The target was a DUF4907 domain-containing protein from Bacteroidaceae.

Target sequence: MKQTHQASTGILLLMSLCLCFCTGRKMQDRQQLFTCSPFPTAQGYGYVILQGSDTLIYQPFIPAIGGRRTFPTETQAKNTGQLVVQKLSEGKSPTLTREEVQNCLNKNSH

Starting binder sequence: QMPELAESLGLEDAQILRLGNTLFYTRLDEENNPELAGSVRVEDGRIVERRLYSREEREEVWKEIMEEIRSR

The two are predicted to dock like this:
Amino acid sequence: MKQTHQASTGILLLMSLCLCFCTGRKMQDRQQLFTCSPFPTAQGYGYVILQGSDTLIYQPFIPAIGGRRTFPTETQAKNTGQLVVQKLSEGKSPTLTREEVQNCLNKNSH
Amino acid sequence: QMPELAESLGLEDAQILRLGNTLFYTRLDEENNPELAGSVRVEDGRIVERRLYSREEREEVWKEIMEEIRSR
């Protein structure tokens, strides 16, 4: 006796629908507390980024502009490091482009 | 110490990222944007391994770094 082929069609449709809805991207609850601590250097300020109690990033100079230049003020270092914290909290790379750095530095001008 | 590492590696824009005993560091590319340059592994206060990353390796190494950060 010949069997029906209806089951194969239904299974394929369900599998296609499942592939279209990728859910369950829940991040496991972990220590996600990133913080920025500015610190004084000989010529200005830098920052460190902590993950919980661990030092994750050490940034003594202004990133992305070269020349081993330090932040002139503690506020500028903190504002720039806070952008790094924001990126890490979003699961992004902690590197900053020159434009991002320049924007952080210019905030204090206006 | 991290300031001494930055000086010994000659970094102009020293970002040092620490994961366990491994320190990753950046350098500036031709457009003055930070790019992952290499890493050192430190044991008992000594550098026991040095790695330099090619342009082709950087994206994958960054993915591994970010996954480690997220898993902690």

All structures and outcomes below were computed, and none was measured in an assay.

Changing the binder's proline 3 to leucine, glutamine 15 to asparagine and methionine 66 to glutamate was predicted to reduce affinity. Leu3 still packed on target Tyr58. On the first strand, the shorter Asn15 left target Ile57 and hydrogen-bonded to Gln59 and the Phe61 backbone. On the second helix, Glu66 gave up methionine's packing on target Gly91 and Lys92. The new polar bonds may not have repaid the lost packing, and the starting design remained the parent.

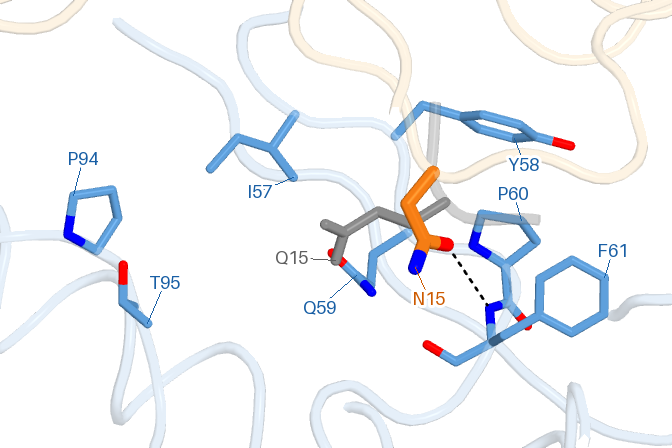
Binder glutamine 15 to asparagine near target Ile57, Gln59 and Phe61, with the old side chain gray, the new one orange and target residues blue. Each close-up shows one of several predicted models, with close polar atoms joined by dashes; the text goes by what most predictions agree on, which may be fewer bonds.

With glutamate 12 to lysine and glutamine 15 to isoleucine, predicted binding appeared unaffected. Loop residue 12 only grazed the target with either charge. Ile15 kept target Ile57, added Thr95 and made a backbone hydrogen bond to Gln59. Losses at binder Asn33 and Pro34 may have offset these gains, and neither swap was kept.

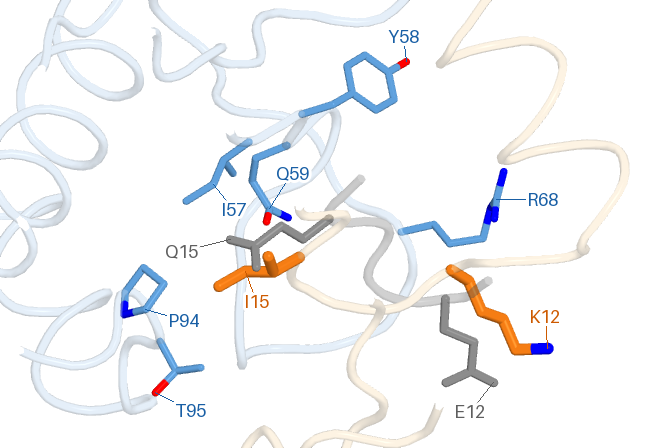
Glutamine 15 to isoleucine and glutamate 12 to lysine, with target Ile57, Gln59, Arg68 and Thr95.

Glutamine 15 to lysine with leucine 28 to valine was computed to be unfavorable. The binder took a different pose, with Lys15 against target Thr55 and Tyr58 instead of Ile57, and the second strand's Val28 no longer packed on Ala64. A charge beside nonpolar Ile57 or the shortening of residue 28 could have been responsible. The parent was retained.

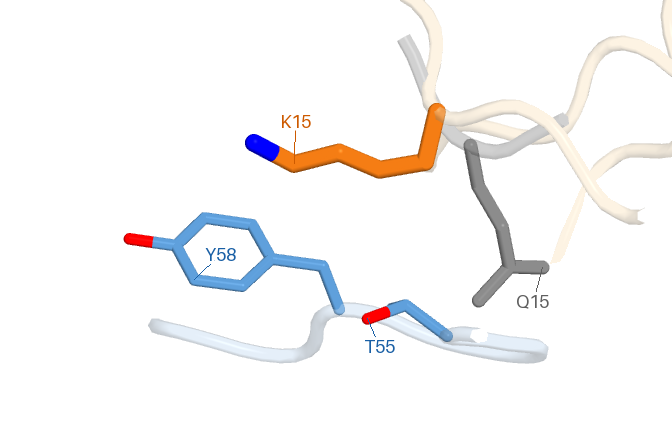
Glutamine 15 to lysine with target Thr55 and Tyr58, the old binder laid onto the new pose.

Incorporating glutamine 15 to methionine and leucine 17 to isoleucine was predicted to boost affinity. Met15 reached beyond target Ile57 to Pro94 and Thr95, and binder Met66 also came to rest on Pro94. Ile17 only brushed target Leu56 and Ile57, where leucine had packed. A flexible, nonpolar chain covering this largely hydrophobic patch was the likelier benefit, although the swaps were not separated. This mutant became the parent.

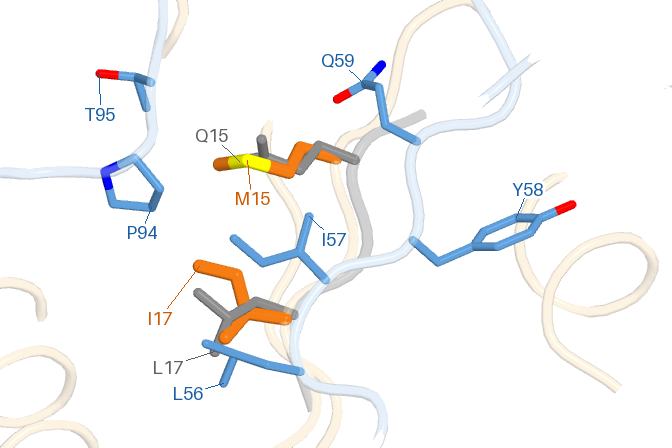
Glutamine 15 to methionine and leucine 17 to isoleucine, with target Leu56, Ile57, Pro94 and Thr95.

In the presence of glutamate 12 to asparagine, isoleucine 16 to leucine and isoleucine 69 to arginine, modelled binding appeared greatly diminished. Asn12 lost the salt bridge that glutamate made with target Arg68 in this parent, while Leu16 preserved the backbone pairing and packing with Tyr58. Arg69, on the second helix, still lay on target Phe34 and Leu56, but brought a charge to that hydrophobic surface. Either change in charge may have been costly, and the mutant was discarded.

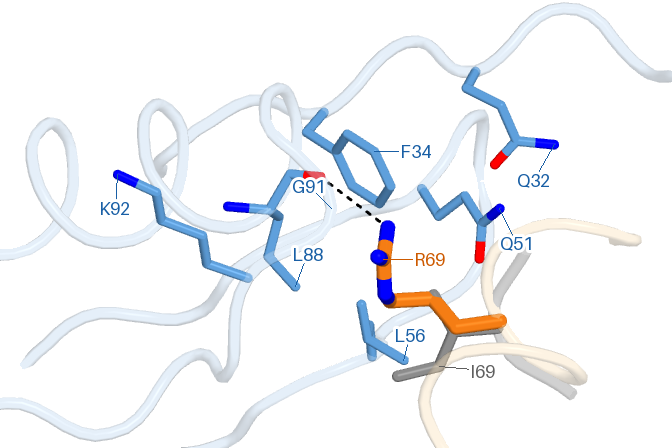
Isoleucine 69 to arginine, with target Phe34, Gln51 and Leu56.

Proline 3 to alanine with methionine 15 to isoleucine was unfavorable in the prediction. Ala3, on the first helix, largely lost contact with target Tyr58. Ile15 touched the same target residues as methionine, so any cost there may have come from the fit of a shorter, branched chain. The parent stayed.

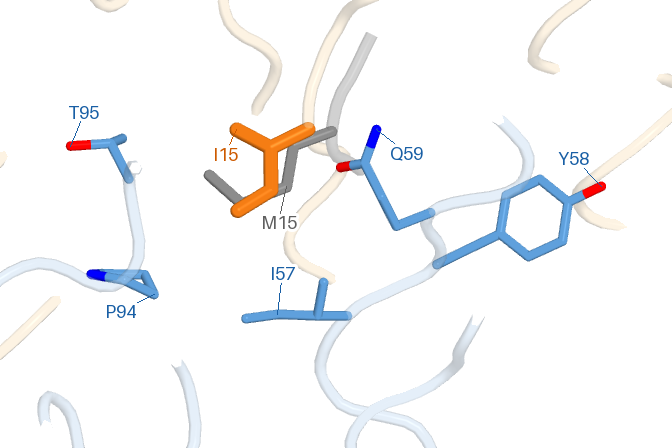
Methionine 15 to isoleucine, with target Ile57, Pro94 and Thr95.

Introducing isoleucine 69 to glutamine and arginine 72 to threonine was expected to reduce affinity sharply. Gln69 kept target Phe34 but lost Leu56, the terminal Thr72 could not replace arginine's salt bridge to Asp54, and the pose shifted. Both mutants with a polar residue 69 thus fared badly, suggesting a need for a hydrophobic side chain, though neither tested it alone. These swaps were dropped.

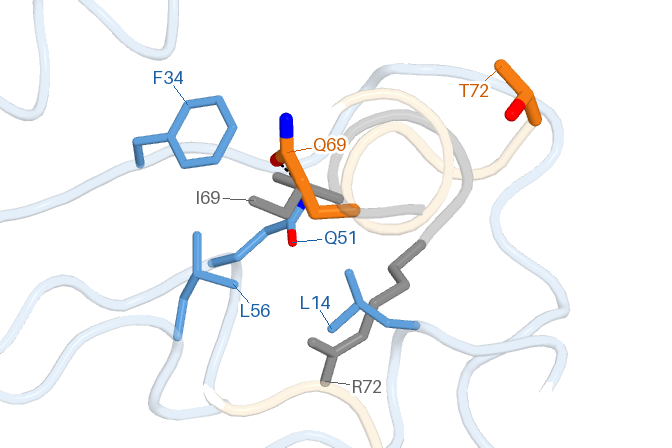
Isoleucine 69 to glutamine and arginine 72 to threonine, with target Phe34, Gln51 and Leu56 and the old binder laid onto the new pose.

With aspartate 13 to asparagine and glutamate 35 to isoleucine, predicted binding appeared enhanced. Asp13 had simply rested on target Gly66, whereas Asn13 hydrogen-bonded to the Ile65 backbone and, through its own backbone, to Gln59. Binder Leu11 and Glu12 also gained contacts with target Arg68 and Gly67. Unlike aspartate, asparagine can donate side-chain hydrogen bonds to backbone carbonyls, which plausibly helped the loops meet. Residue 35 made no lasting contact in either form, but an indirect effect remained possible. Both swaps passed into the new parent.

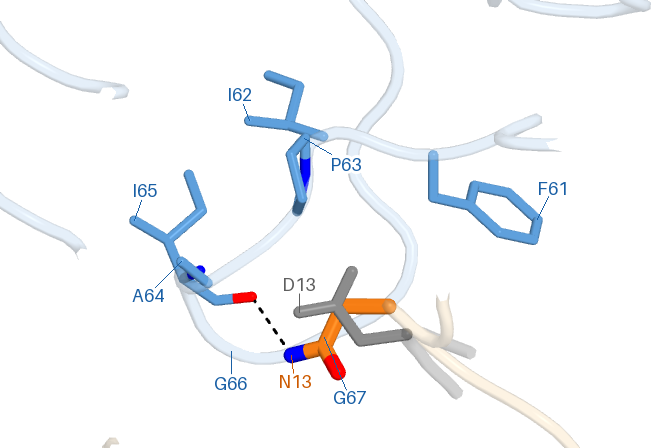
Aspartate 13 to asparagine beside the target loop from Phe61 to Gly67.

Leucine 11 to glycine with proline 34 to threonine had no clear computed effect. Gly11 lost the backbone hydrogen bond to target Arg68, and Thr34, on the third strand, packed on Thr95 as proline had. Added contacts from binder Ala6 and Asn13 may have compensated. The parent was unchanged.

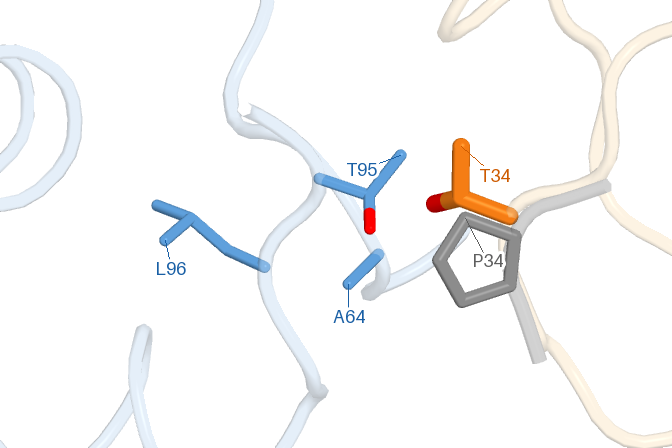
Proline 34 to threonine, with target Ala64, Thr95 and Leu96.

Incorporating alanine 6 to valine, alanine 14 to proline and asparagine 32 to tyrosine was predicted to raise affinity. Val6 only skimmed target Tyr58 and Arg68. Pro14 kept the backbone bond to Gln59 and added packing on Phe61, and the larger Tyr32 reached Ile65, Gly66 and Arg98. Binder Asn13 now bonded to the backbone of target Ile62, Ala64 and Gly67. Proline may have stiffened the binder loop in a complementary shape, but the gain belonged to the set, which became the parent.

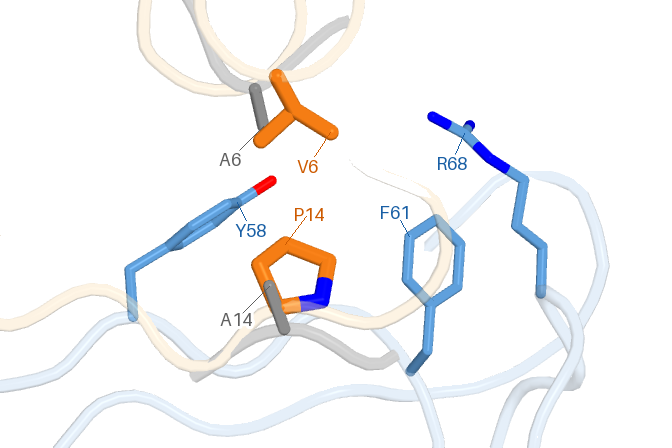
Alanine 14 to proline and alanine 6 to valine, with target Tyr58, Phe61 and Arg68.

In the presence of valine 6 to proline, glutamate 7 to threonine and isoleucine 17 to valine, modelled binding appeared much weaker. Thr7 lost glutamate's salt bridge to target Arg68, Pro6 left the interface, and Val17 lost a faint contact with Pro94. Binder Pro14 also came away from target Phe61. Proline could have distorted the first helix, compounding the loss of the charge pair. None of the swaps was kept.

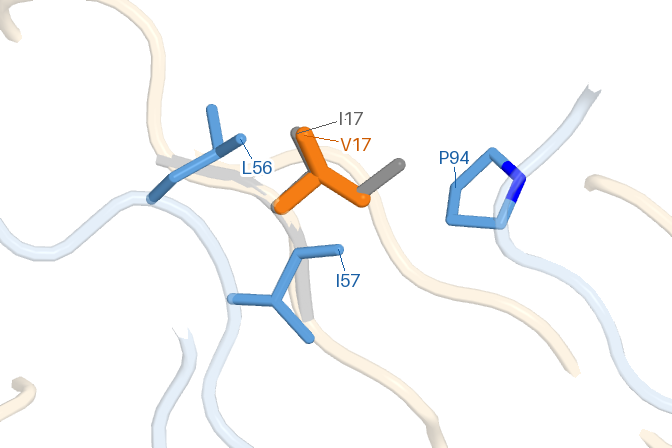
Isoleucine 17 to valine, with target Leu56, Ile57 and Pro94.

Proline 3 to methionine with tyrosine 32 to methionine was neutral by prediction. Met3 gained packing on target Pro60 and Phe61, while Met32 lost Arg98 and only grazed Ile65 and Gly66. The changes may have cancelled, or neither may have mattered much. The parent was retained.

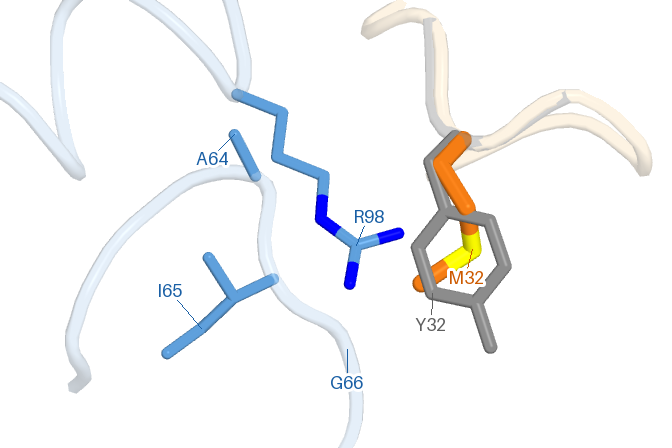
Tyrosine 32 to methionine, with target Ala64, Ile65, Gly66 and Arg98.

Introducing methionine 2 to valine and arginine 18 to glutamate was not expected to alter affinity. Val2 still packed on target Tyr58. Glu18 lost the side-chain bond to the Thr55 backbone but kept main-chain pairing with Leu56. Tolerance of a charge reversal suggested that this strand position contributed mainly through its backbone. The swaps were not adopted.

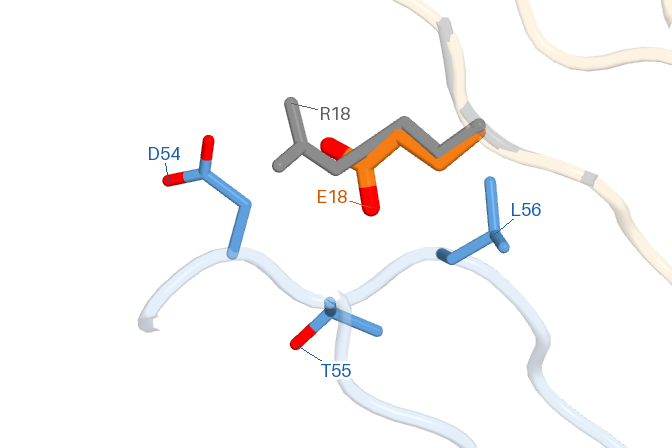
Arginine 18 to glutamate, with target Asp54, Thr55 and Leu56.

With methionine 15 to isoleucine, tyrosine 32 to asparagine and asparagine 33 to aspartate, predicted binding appeared diminished. Ile15 retained target Thr95 but lost Ile57 and Pro94, and neighboring Pro14 left Phe61. Asn32 gave up tyrosine's packing, and residue 33 stayed off the interface. Isoleucine in place of Met15 had again accompanied a decline, and the parent stood.

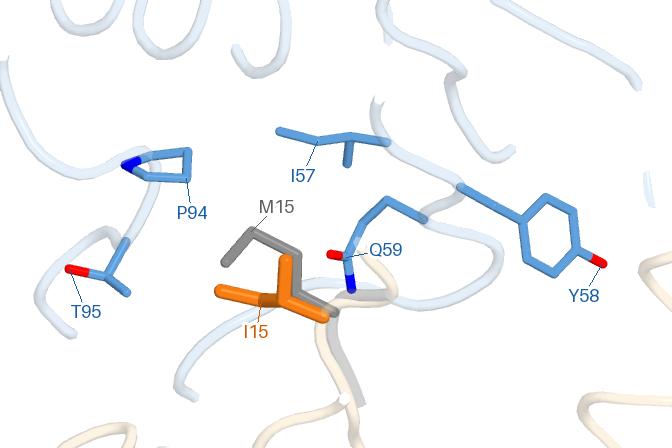
Methionine 15 to isoleucine, with target Ile57, Pro94 and Thr95.

Glutamate 12 to alanine, asparagine 13 to methionine and isoleucine 17 to valine were together computed to be unfavorable. Ala12 and Met13 lacked the polar groups that had bonded to the backbone of target Ile62, Ala64 and Gly67, and Met13 lay on Arg68 instead. Val17 remained a marginal contact, and Pro14 lost target Phe61. Loss of the hydrogen bonds between the loops seemed the simplest explanation. The mutant was set aside.

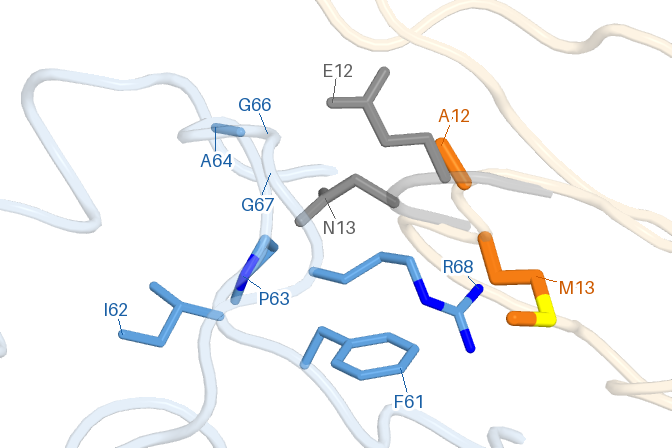
Asparagine 13 to methionine and glutamate 12 to alanine, with target Ile62, Ala64, Gly67 and Arg68.

Incorporating proline 3 to alanine and tyrosine 32 to asparagine was predicted to leave affinity about the same. Residue 3 barely met target Tyr58 in either form. Asn32 lost the packing on Ile65, Gly66 and Arg98, while binder Glu12 regained Arg68. Tyr32 therefore looked dispensable, and suspicion fell more heavily on Ile15 in the weaker mutants that had paired it with Ala3 or Asn32. The parent was kept.

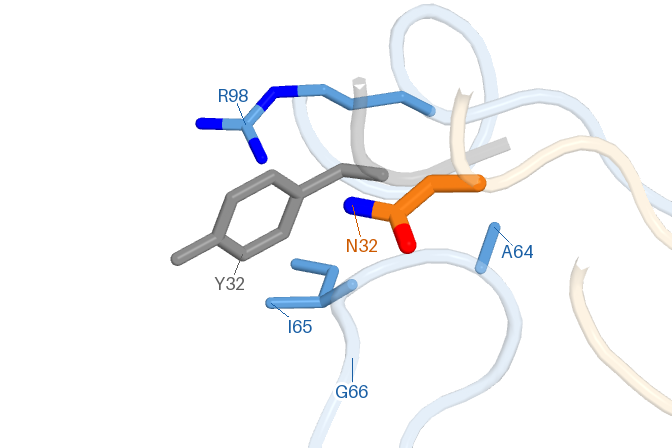
Tyrosine 32 to asparagine, with target Ala64, Ile65, Gly66 and Arg98.

In the presence of methionine 15 to leucine and leucine 19 to phenylalanine, modelled binding appeared reduced. Leu15 still contacted target Ile57, Pro94 and Thr95, and Phe19, on the same strand, packed more closely on Leu56, but binder Trp62 lost Pro94. Branching at 15 or bulk at 19 may have disturbed the packing around that proline. Neither swap was carried forward.

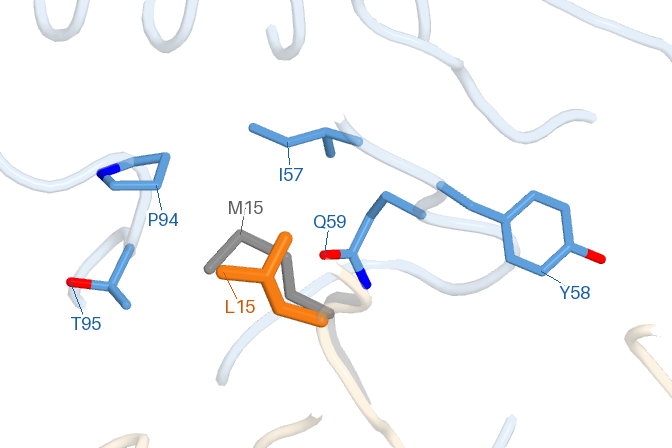
Methionine 15 to leucine, with target Ile57, Pro94 and Thr95.

The best design was this last parent, predicted to bind far better than the start, with a confidently modelled interface. It carried alanine 6 to valine, aspartate 13 to asparagine, alanine 14 to proline, glutamine 15 to methionine, leucine 17 to isoleucine, asparagine 32 to tyrosine and glutamate 35 to isoleucine.

Final binder sequence: QMPELVESLGLENPMIIRLGNTLFYTRLDEEYNPILAGSVRVEDGRIVERRLYSREEREEVWKEIMEEIRSR

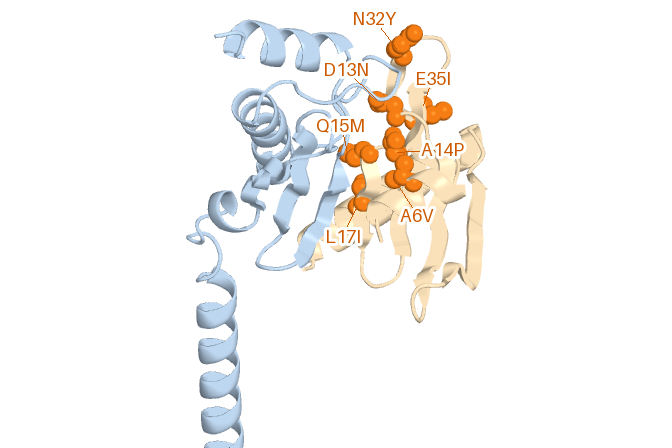
The whole final complex, with the target pale blue, the binder pale orange and side chains that differ from the start as orange spheres.

The predictions favored a binder whose first strand paired with target Leu56 and Tyr58 through the backbone of residues 18 and 16. Beside this pairing, they favored the unbranched, nonpolar Met15 across target Ile57, Pro94 and Thr95, with binder Trp62 and Met66 also on Pro94. In the binder loop, the preferred arrangement had polar Glu12 and Asn13 bonding to the target backbone between Ile62 and Gly67, and Pro14 against Phe61. Hydrophobic Ile69 covered target Phe34 and Leu56, while Glu7 and Arg72 supplied opposite charges for target Arg68 and Asp54. Binder positions 2, 3, 11, 18, 32 and 34 tolerated the substitutions in the neutral mutants.

Because every swap was tested in combination, these preferences were inferences. On that basis, the predictions argued against replacing Met15 with a branched residue, making residue 69 polar or charged, stripping the hydrogen-bonding groups from residues 12 and 13, shortening Ile17 to valine, placing proline at position 6, or removing the salt bridges at either end of the binder.